Editing a minibinder against an alphaproteobacterial DNA-binding protein

The target is a DNA-binding protein from Alphaproteobacteria.

Target sequence: MSVRPPRNISSNSAGTSPPNALDMEIMAEMAAALGRAGEKVEQTLEKLGAAPEAERTAHLKAAARAVHAYFIQRELCGLRNHDDAVRHYGIPRSVLVRLGAV

Starting binder sequence: MEEEIKTAKELKKKFKELYEKAKNIPEAKMIIERVQNNLFTIFRIIMGLEQYPDISPQKQQALINPIVDLQKDVKDNFSELERLI

Predicted complex (target, then binder):
Amino acid sequence: MSVRPPRNISSNSAGTSPPNALDMEIMAEMAAALGRAGEKVEQTLEKLGAAPEAERTAHLKAAARAVHAYFIQRELCGLRNHDDAVRHYGIPRSVLVRLGAV
Amino acid sequence: MEEEIKTAKELKKKFKELYEKAKNIPEAKMIIERVQNNLFTIFRIIMGLEQYPDISPQKQQALINPIVDLQKDVKDNFSELERLI
Repeated sequence: MSVRPPRNISSNSAGTSPPNALDMEIMAEMAAALGRAGEKVEQTLEKLGAAPEAERTAHLKAAARAVHAYFIQRELCGLRNHDDAVRHYGIPRSVLVRLGAV
Repeated sequence: MEEEIKTAKELKKKFKELYEKAKNIPEAKMIIERVQNNLFTIFRIIMGLEQYPDISPQKQQALINPIVDLQKDVKDNFSELERLI
């Protein structure tokens, strides 16, 4: 008879429970990791844009790794729409096609 | 931060209304769960910042930065819920 309701609706811990000090540290670490991952995307794309042709493949690989890690971190933080991030950072298609190879 | 709190309260109120209309729609189930999780995260960040005002400025800023993005994601999912209703 009773189907367990969604965690966030039926559980006061999901919607109303204040974080303790440990929760604050975990949340801050995850948020900081998201910020660092976004900075790495910026850095690798800047280096890719400045790269000589002989170094382009290495910089494409580095940017693809950074974008991949950033999208994973976004999803861990509940952010599932990556199209806005692609536009925001100006992620080139040459990088995006390499995400499938990782 | 007052603006983020005001927005979070408005999103919570709107979600209560959308949930009642969408809760029995199978296609909405994952979207509802995403909104629930994001609102939970937003309010836990806000409550934590209010309870621990003396945390380092770096931790404060790290926690504030994702609130706007999480609220945007909630608004995008509201548009999807409204489409299904």

All structures and outcomes here are computed predictions, not laboratory measurements.

Problem: What is the expected binding outcome of D76S in the starting binder, our first reference?

Solution: Probably improved binding. In helix 3, D76 sits near the target's D84, another negative charge. Serine hydrogen-bonds to target N81 instead, likely trading a repulsion for an attraction. This candidate becomes the reference.

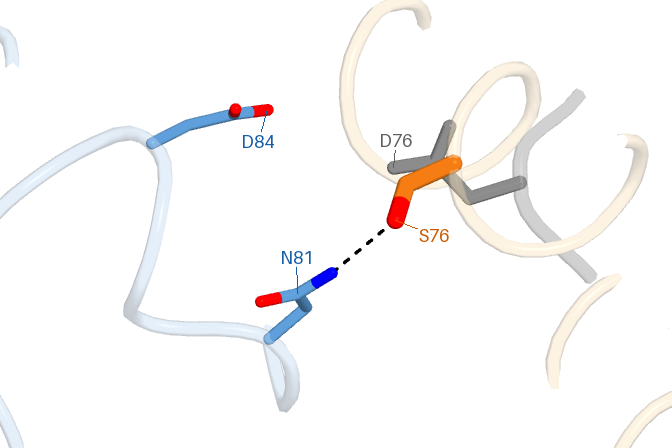
D76S beside target N81 and D84, with the old side chain gray, the new one orange and target residues blue. These views use one predicted model apiece and draw its polar contacts as dashes; some don't hold up in repeat predictions, and the text doesn't count them.

Problem: Is M47I a gain-of-affinity edit?

Solution: No, predicted affinity falls. M47 in helix 2 rests against target T16, and with isoleucine the binder has no reliable placement. A stiffer, branched side chain may fit this target loop poorly. The reference keeps M47.

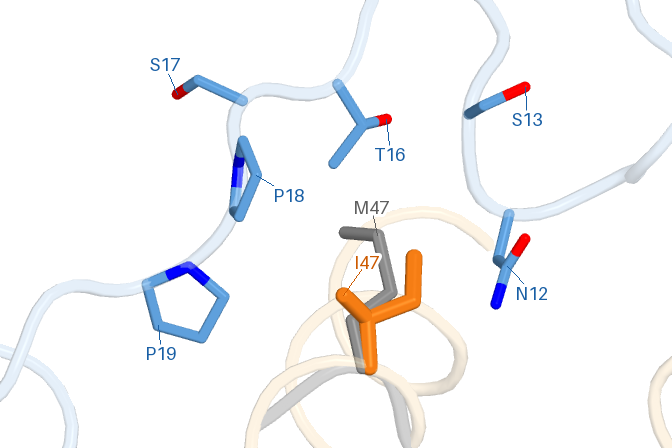
M47I overlaid on the reference pose, near target T16, S17 and P18.

Problem: If L63M went into the binder, would the complex be more or less stable?

Solution: Less stable, by prediction. L63 in helix 3 lies against target M27 and A28, while the methionine candidate's position is uncertain. Both side chains are nonpolar, so shape probably matters. L63 stays.

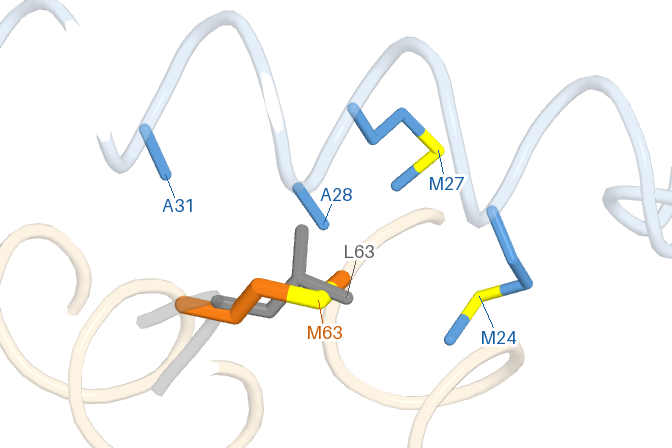
L63M beside target M24, M27, A28 and A31.

Problem: What does R44E do to the strength of the complex?

Solution: It greatly weakens the modelled complex. R44 in helix 2 forms a salt bridge with target D23, packs against D23 and P19, and hydrogen-bonds to the backbone of S17. Glutamate gives no convincing pose, plausibly because it repels D23 and cannot donate that hydrogen bond. R44 stays.

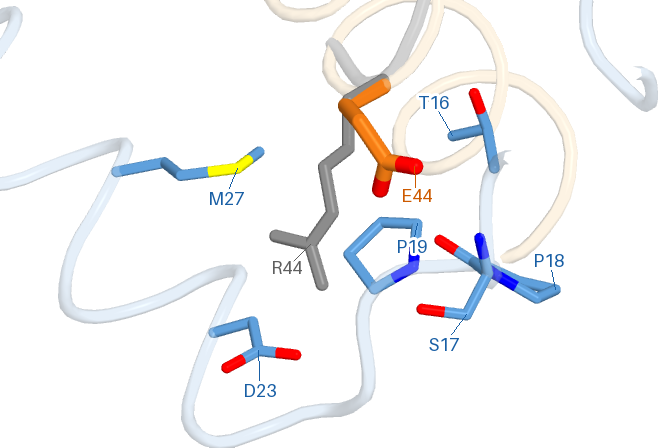
R44E on the reference pose, near target S17, P19 and D23.

Problem: What is the expected binding outcome of K12S?

Solution: Probably diminished binding. K12 in helix 1 only grazes target S11 and N12, yet serine leaves the binder's placement unsettled. Such light contacts do not explain the loss. The edit is dropped.

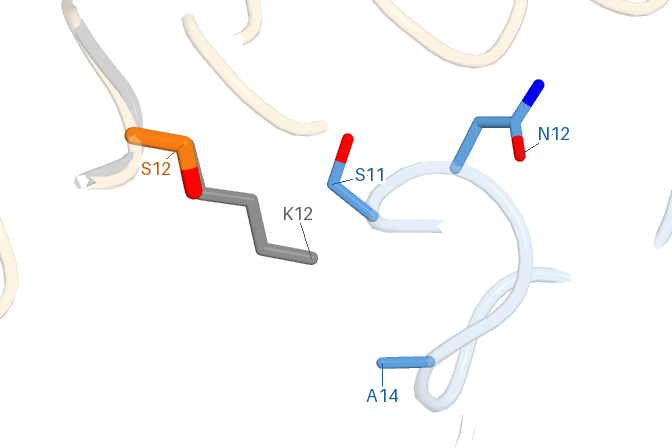
K12S on the reference pose, near target S11, N12 and A14.

Problem: Is D73R a gain-of-affinity edit?

Solution: No, computed affinity drops sharply. D73 in helix 3 leans on target L79 and hydrogen-bonds to the backbone of N81. Arginine yields no dependable pose, perhaps because it cannot accept that bond and brings positive charge toward target R74 and R80. D73 stays.

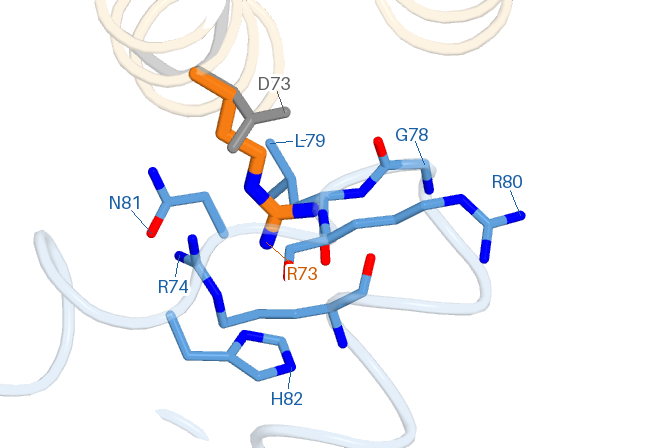
D73R on the reference pose, near target R74, L79, R80 and N81.

Problem: With Y52N in the binder, would the complex be more or less stable?

Solution: Much less stable, by prediction. From a binder loop, Y52 covers target N20, A21 and M24 and hydrogen-bonds to the backbone of A21. Asparagine is probably too small to do both jobs, and no clear arrangement emerges. Y52 stays.

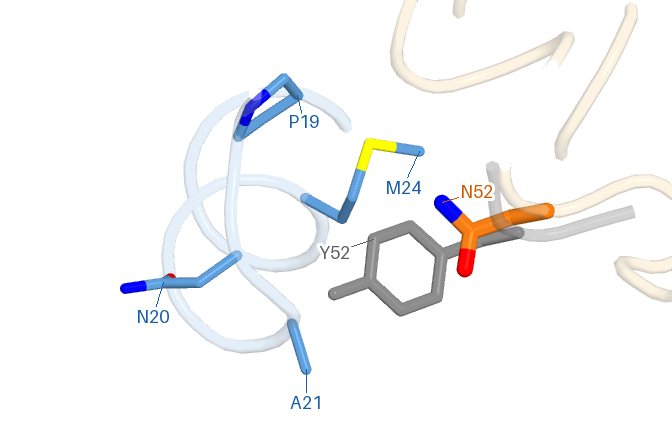
Y52N on the reference pose, near target N20, A21 and M24.

Problem: What does L49F do to the strength of the complex?

Solution: It is predicted to weaken it severely. L49 in helix 2 only brushes target M24, which hardly explains why phenylalanine leaves the pose in doubt. The ring might disturb the binder's own packing. The reference is unchanged.

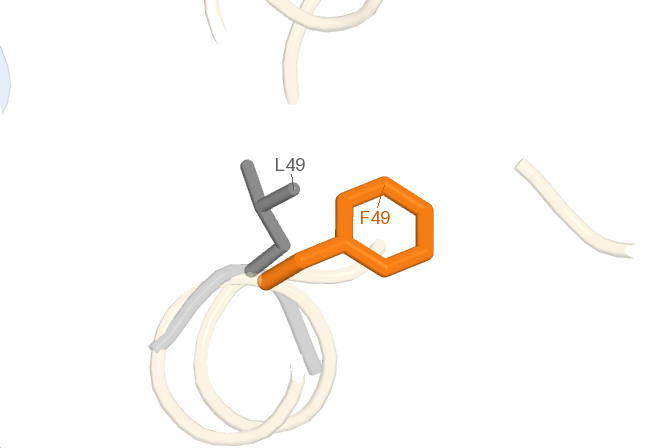
L49F on the reference pose, with no target residue close enough to draw.

Problem: What is the expected binding outcome of G48A?

Solution: Probably much weaker binding. G48 in helix 2 lies just within reach of target P19 and M24, and the alanine candidate cannot be placed reliably. There may be no room for a methyl group, or the backbone may need glycine's flexibility. G48 stays.

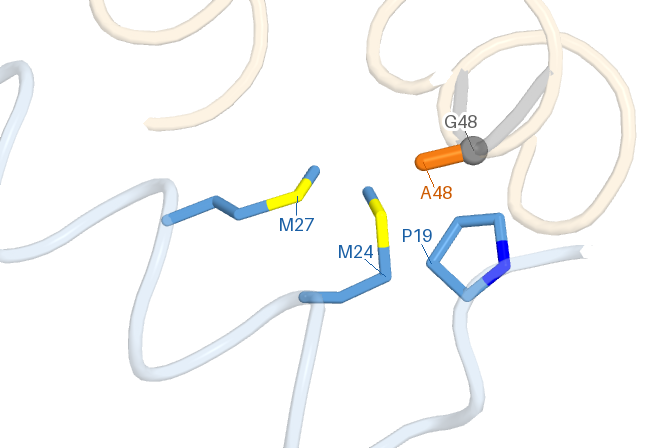
G48A on the reference pose, near target P19, M24 and M27.

Problem: Is L63V a gain-of-affinity edit?

Solution: No, predicted affinity falls steeply. Valine is shorter than leucine and less comfortable in a helix, so it may fail to reach target M27 and A28. The pose becomes uncertain, and the edit is discarded.

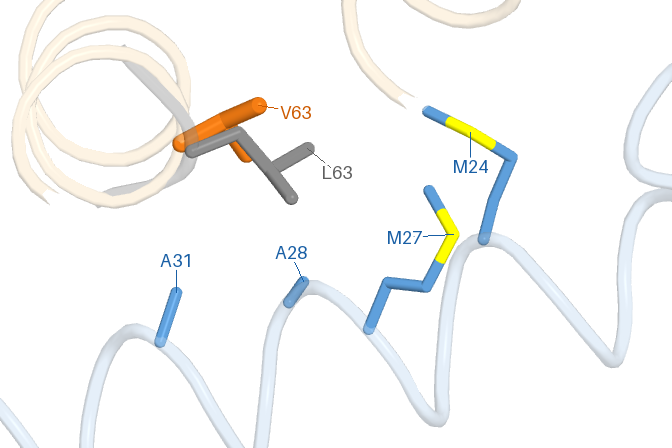
L63V on the reference pose, near target M27 and A28.

Problem: If Y52V went into the binder, would the complex be more or less stable?

Solution: The modelled complex is far less stable, with no settled pose. Valine has neither the ring nor the hydroxyl that tyrosine presents to target N20, A21 and M24. Together with Y52N, this suggests that a small replacement falls short, whether polar or not. Y52 stays.

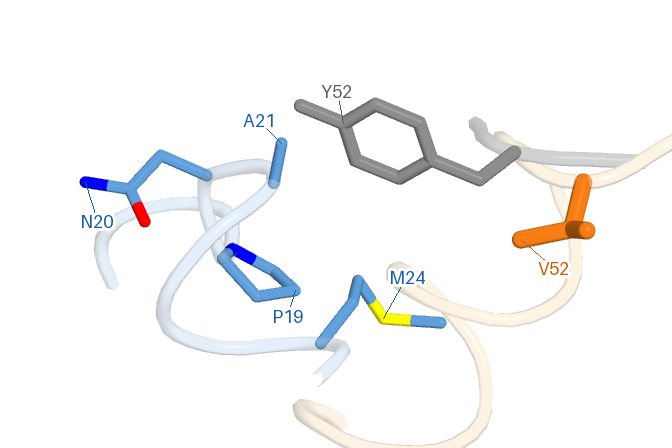
Y52V on the reference pose, near target N20, A21 and M24.

Problem: What does L63E do to the strength of the complex?

Solution: It is expected to weaken it greatly. Glutamate would put a charge against nonpolar target M27 and A28, a likely reason no trustworthy pose appears. Leucine outperforms methionine, valine and glutamate here, and remains.

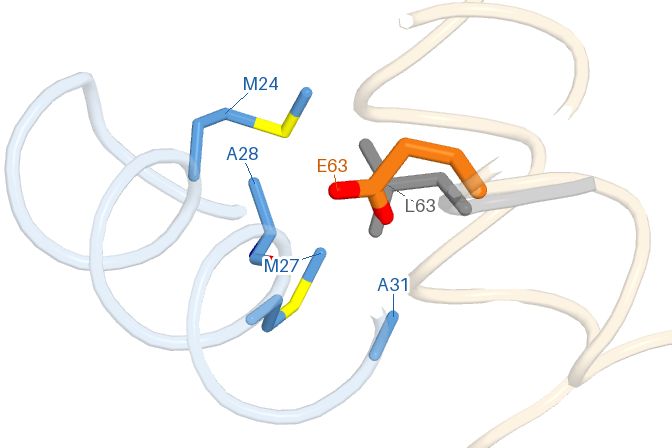
L63E on the reference pose, near target M24, M27, A28 and A31.

Problem: What is the expected binding outcome of D69Y?

Solution: Probably greatly diminished binding. D69 in helix 3 sits against target L79, and with tyrosine the binder's position is unresolved. The large, rigid ring may crowd this site. The edit is dropped.

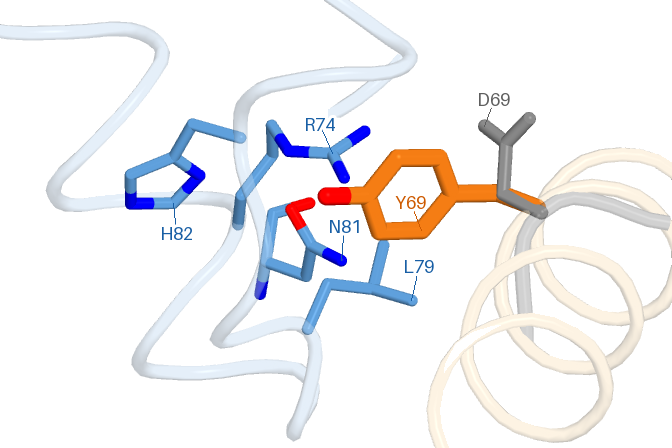
D69Y on the reference pose, near target R74, L79, N81 and H82.

Problem: Is F43S a gain-of-affinity edit?

Solution: No, predicted affinity is about unchanged. F43 in helix 2 rests on target N12, whereas serine just skims target T16. The ring's contact apparently contributes little. With nothing gained, the reference keeps F43.

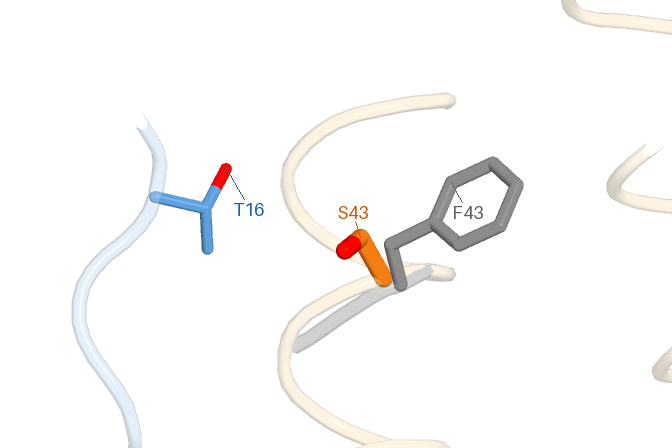
F43S near target T16, with the reference binder laid onto the new pose.

Problem: With K59L in the binder, would the complex be more or less stable?

Solution: Far less stable, as computed. K59 in helix 3 makes a salt bridge with target E25 and touches A28. Leucine cannot pair with a charge, which may be why its pose is unreliable. K59 stays.

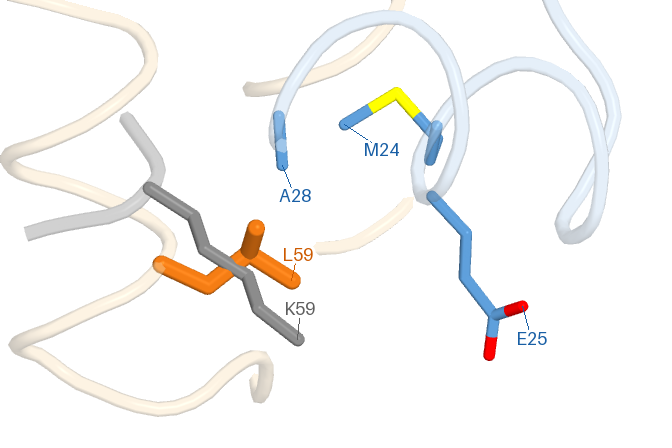
K59L beside target M24, E25 and A28.

Problem: What does K59I do to the strength of the complex?

Solution: It sharply weakens the predicted complex, again leaving no clear placement. Two nonpolar replacements fare alike, suggesting that packing on target A28 cannot make up for losing the salt bridge to E25. The reference keeps its lysine.

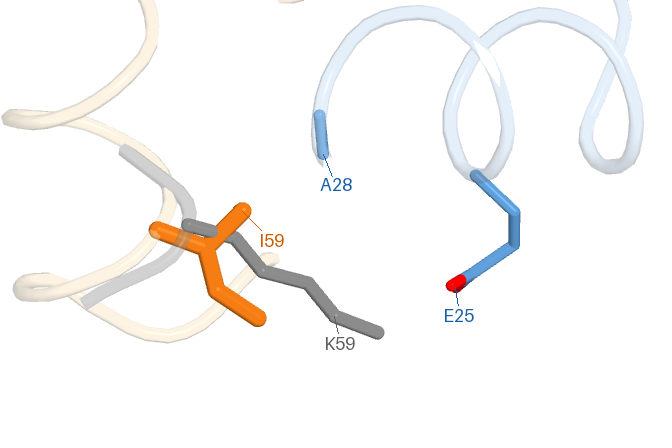
K59I on the reference pose, near target E25 and A28.

Problem: What is the expected binding outcome of D69L?

Solution: Probably improved binding. Leucine contacts target L79, just as aspartate does. The gain likely comes from giving that nonpolar neighbor an uncharged partner without tyrosine's bulk. This candidate, D69L/D76S, becomes the reference.

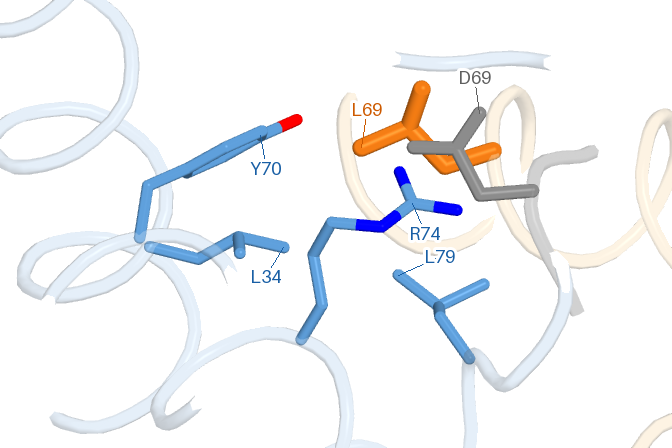
D69L beside target L34, Y70, R74 and L79.

Problem: Is P66W a gain-of-affinity edit?

Solution: Yes, predicted affinity improves greatly. P66 in helix 3 contacts only target A31. Tryptophan spreads across target M27, M30, A31, L34 and C77 and hydrogen-bonds to the backbone of C77. Covering this nonpolar patch probably drives the gain, and removing proline may also steady the helix. The pose shifts too: binder N38 now hydrogen-bonds to the backbone of target G78, and binder I55 meets target M24, although binder R34 comes near the like charge of target R80. The edit is kept.

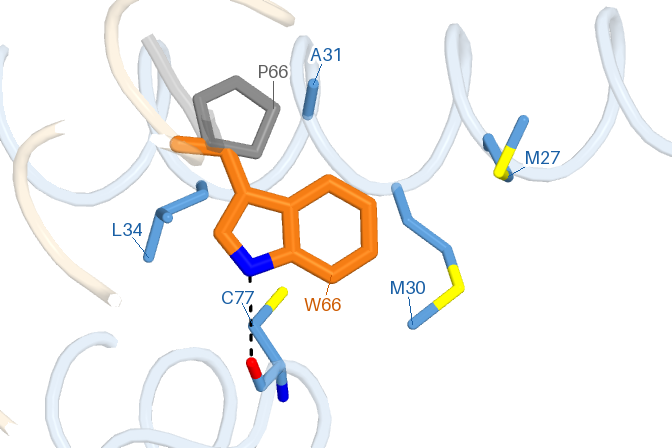
P66W beside target M27, M30, A31, L34 and C77.

The best candidate overall is P66W/D69L/D76S. It has a confidently modelled interface and is predicted to bind far better than the starting binder.

Final binder sequence: MEEEIKTAKELKKKFKELYEKAKNIPEAKMIIERVQNNLFTIFRIIMGLEQYPDISPQKQQALINWIVLLQKDVKSNFSELERLI

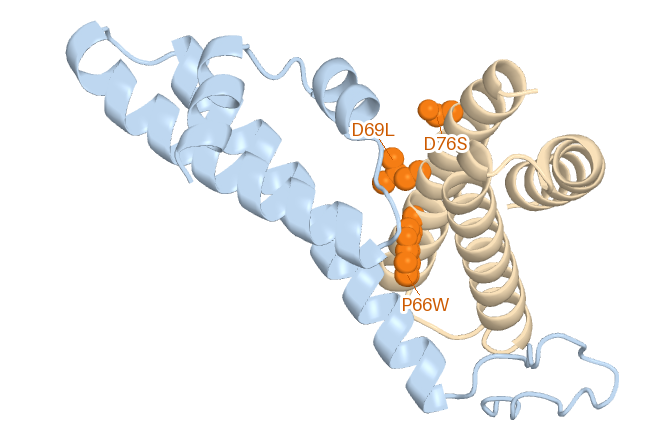
The final complex, with the target pale blue, the binder pale orange and the P66W/D69L/D76S side chains as orange spheres.

The predictions favor a closely fitted nonpolar face on binder helix 3. That means tryptophan at 66 over the patch around target M30 and L34, leucine at 63 against target M27 and A28, and leucine at 69 joining binder L70 on target L79. In the binder loop, they favor tyrosine at 52, beside target A21 and M24.

Around that core, they favor matched polar partners: binder R44 with target D23, binder K59 with target E25, binder D73 with the backbone of target R80 and N81, and a neutral serine at binder position 76 with target N81.

They argue against reversing the binder's charge at 44 or 73, removing it at 59, or placing an acid at 63 or 76. They also disfavor shrinking Y52, reshaping M47 or L63, adding bulk at 48 or 49, and putting tyrosine at 69. Light contact is no guarantee that a position is free to change: in these predictions, binder F43 tolerates serine, while the seemingly marginal K12 does not.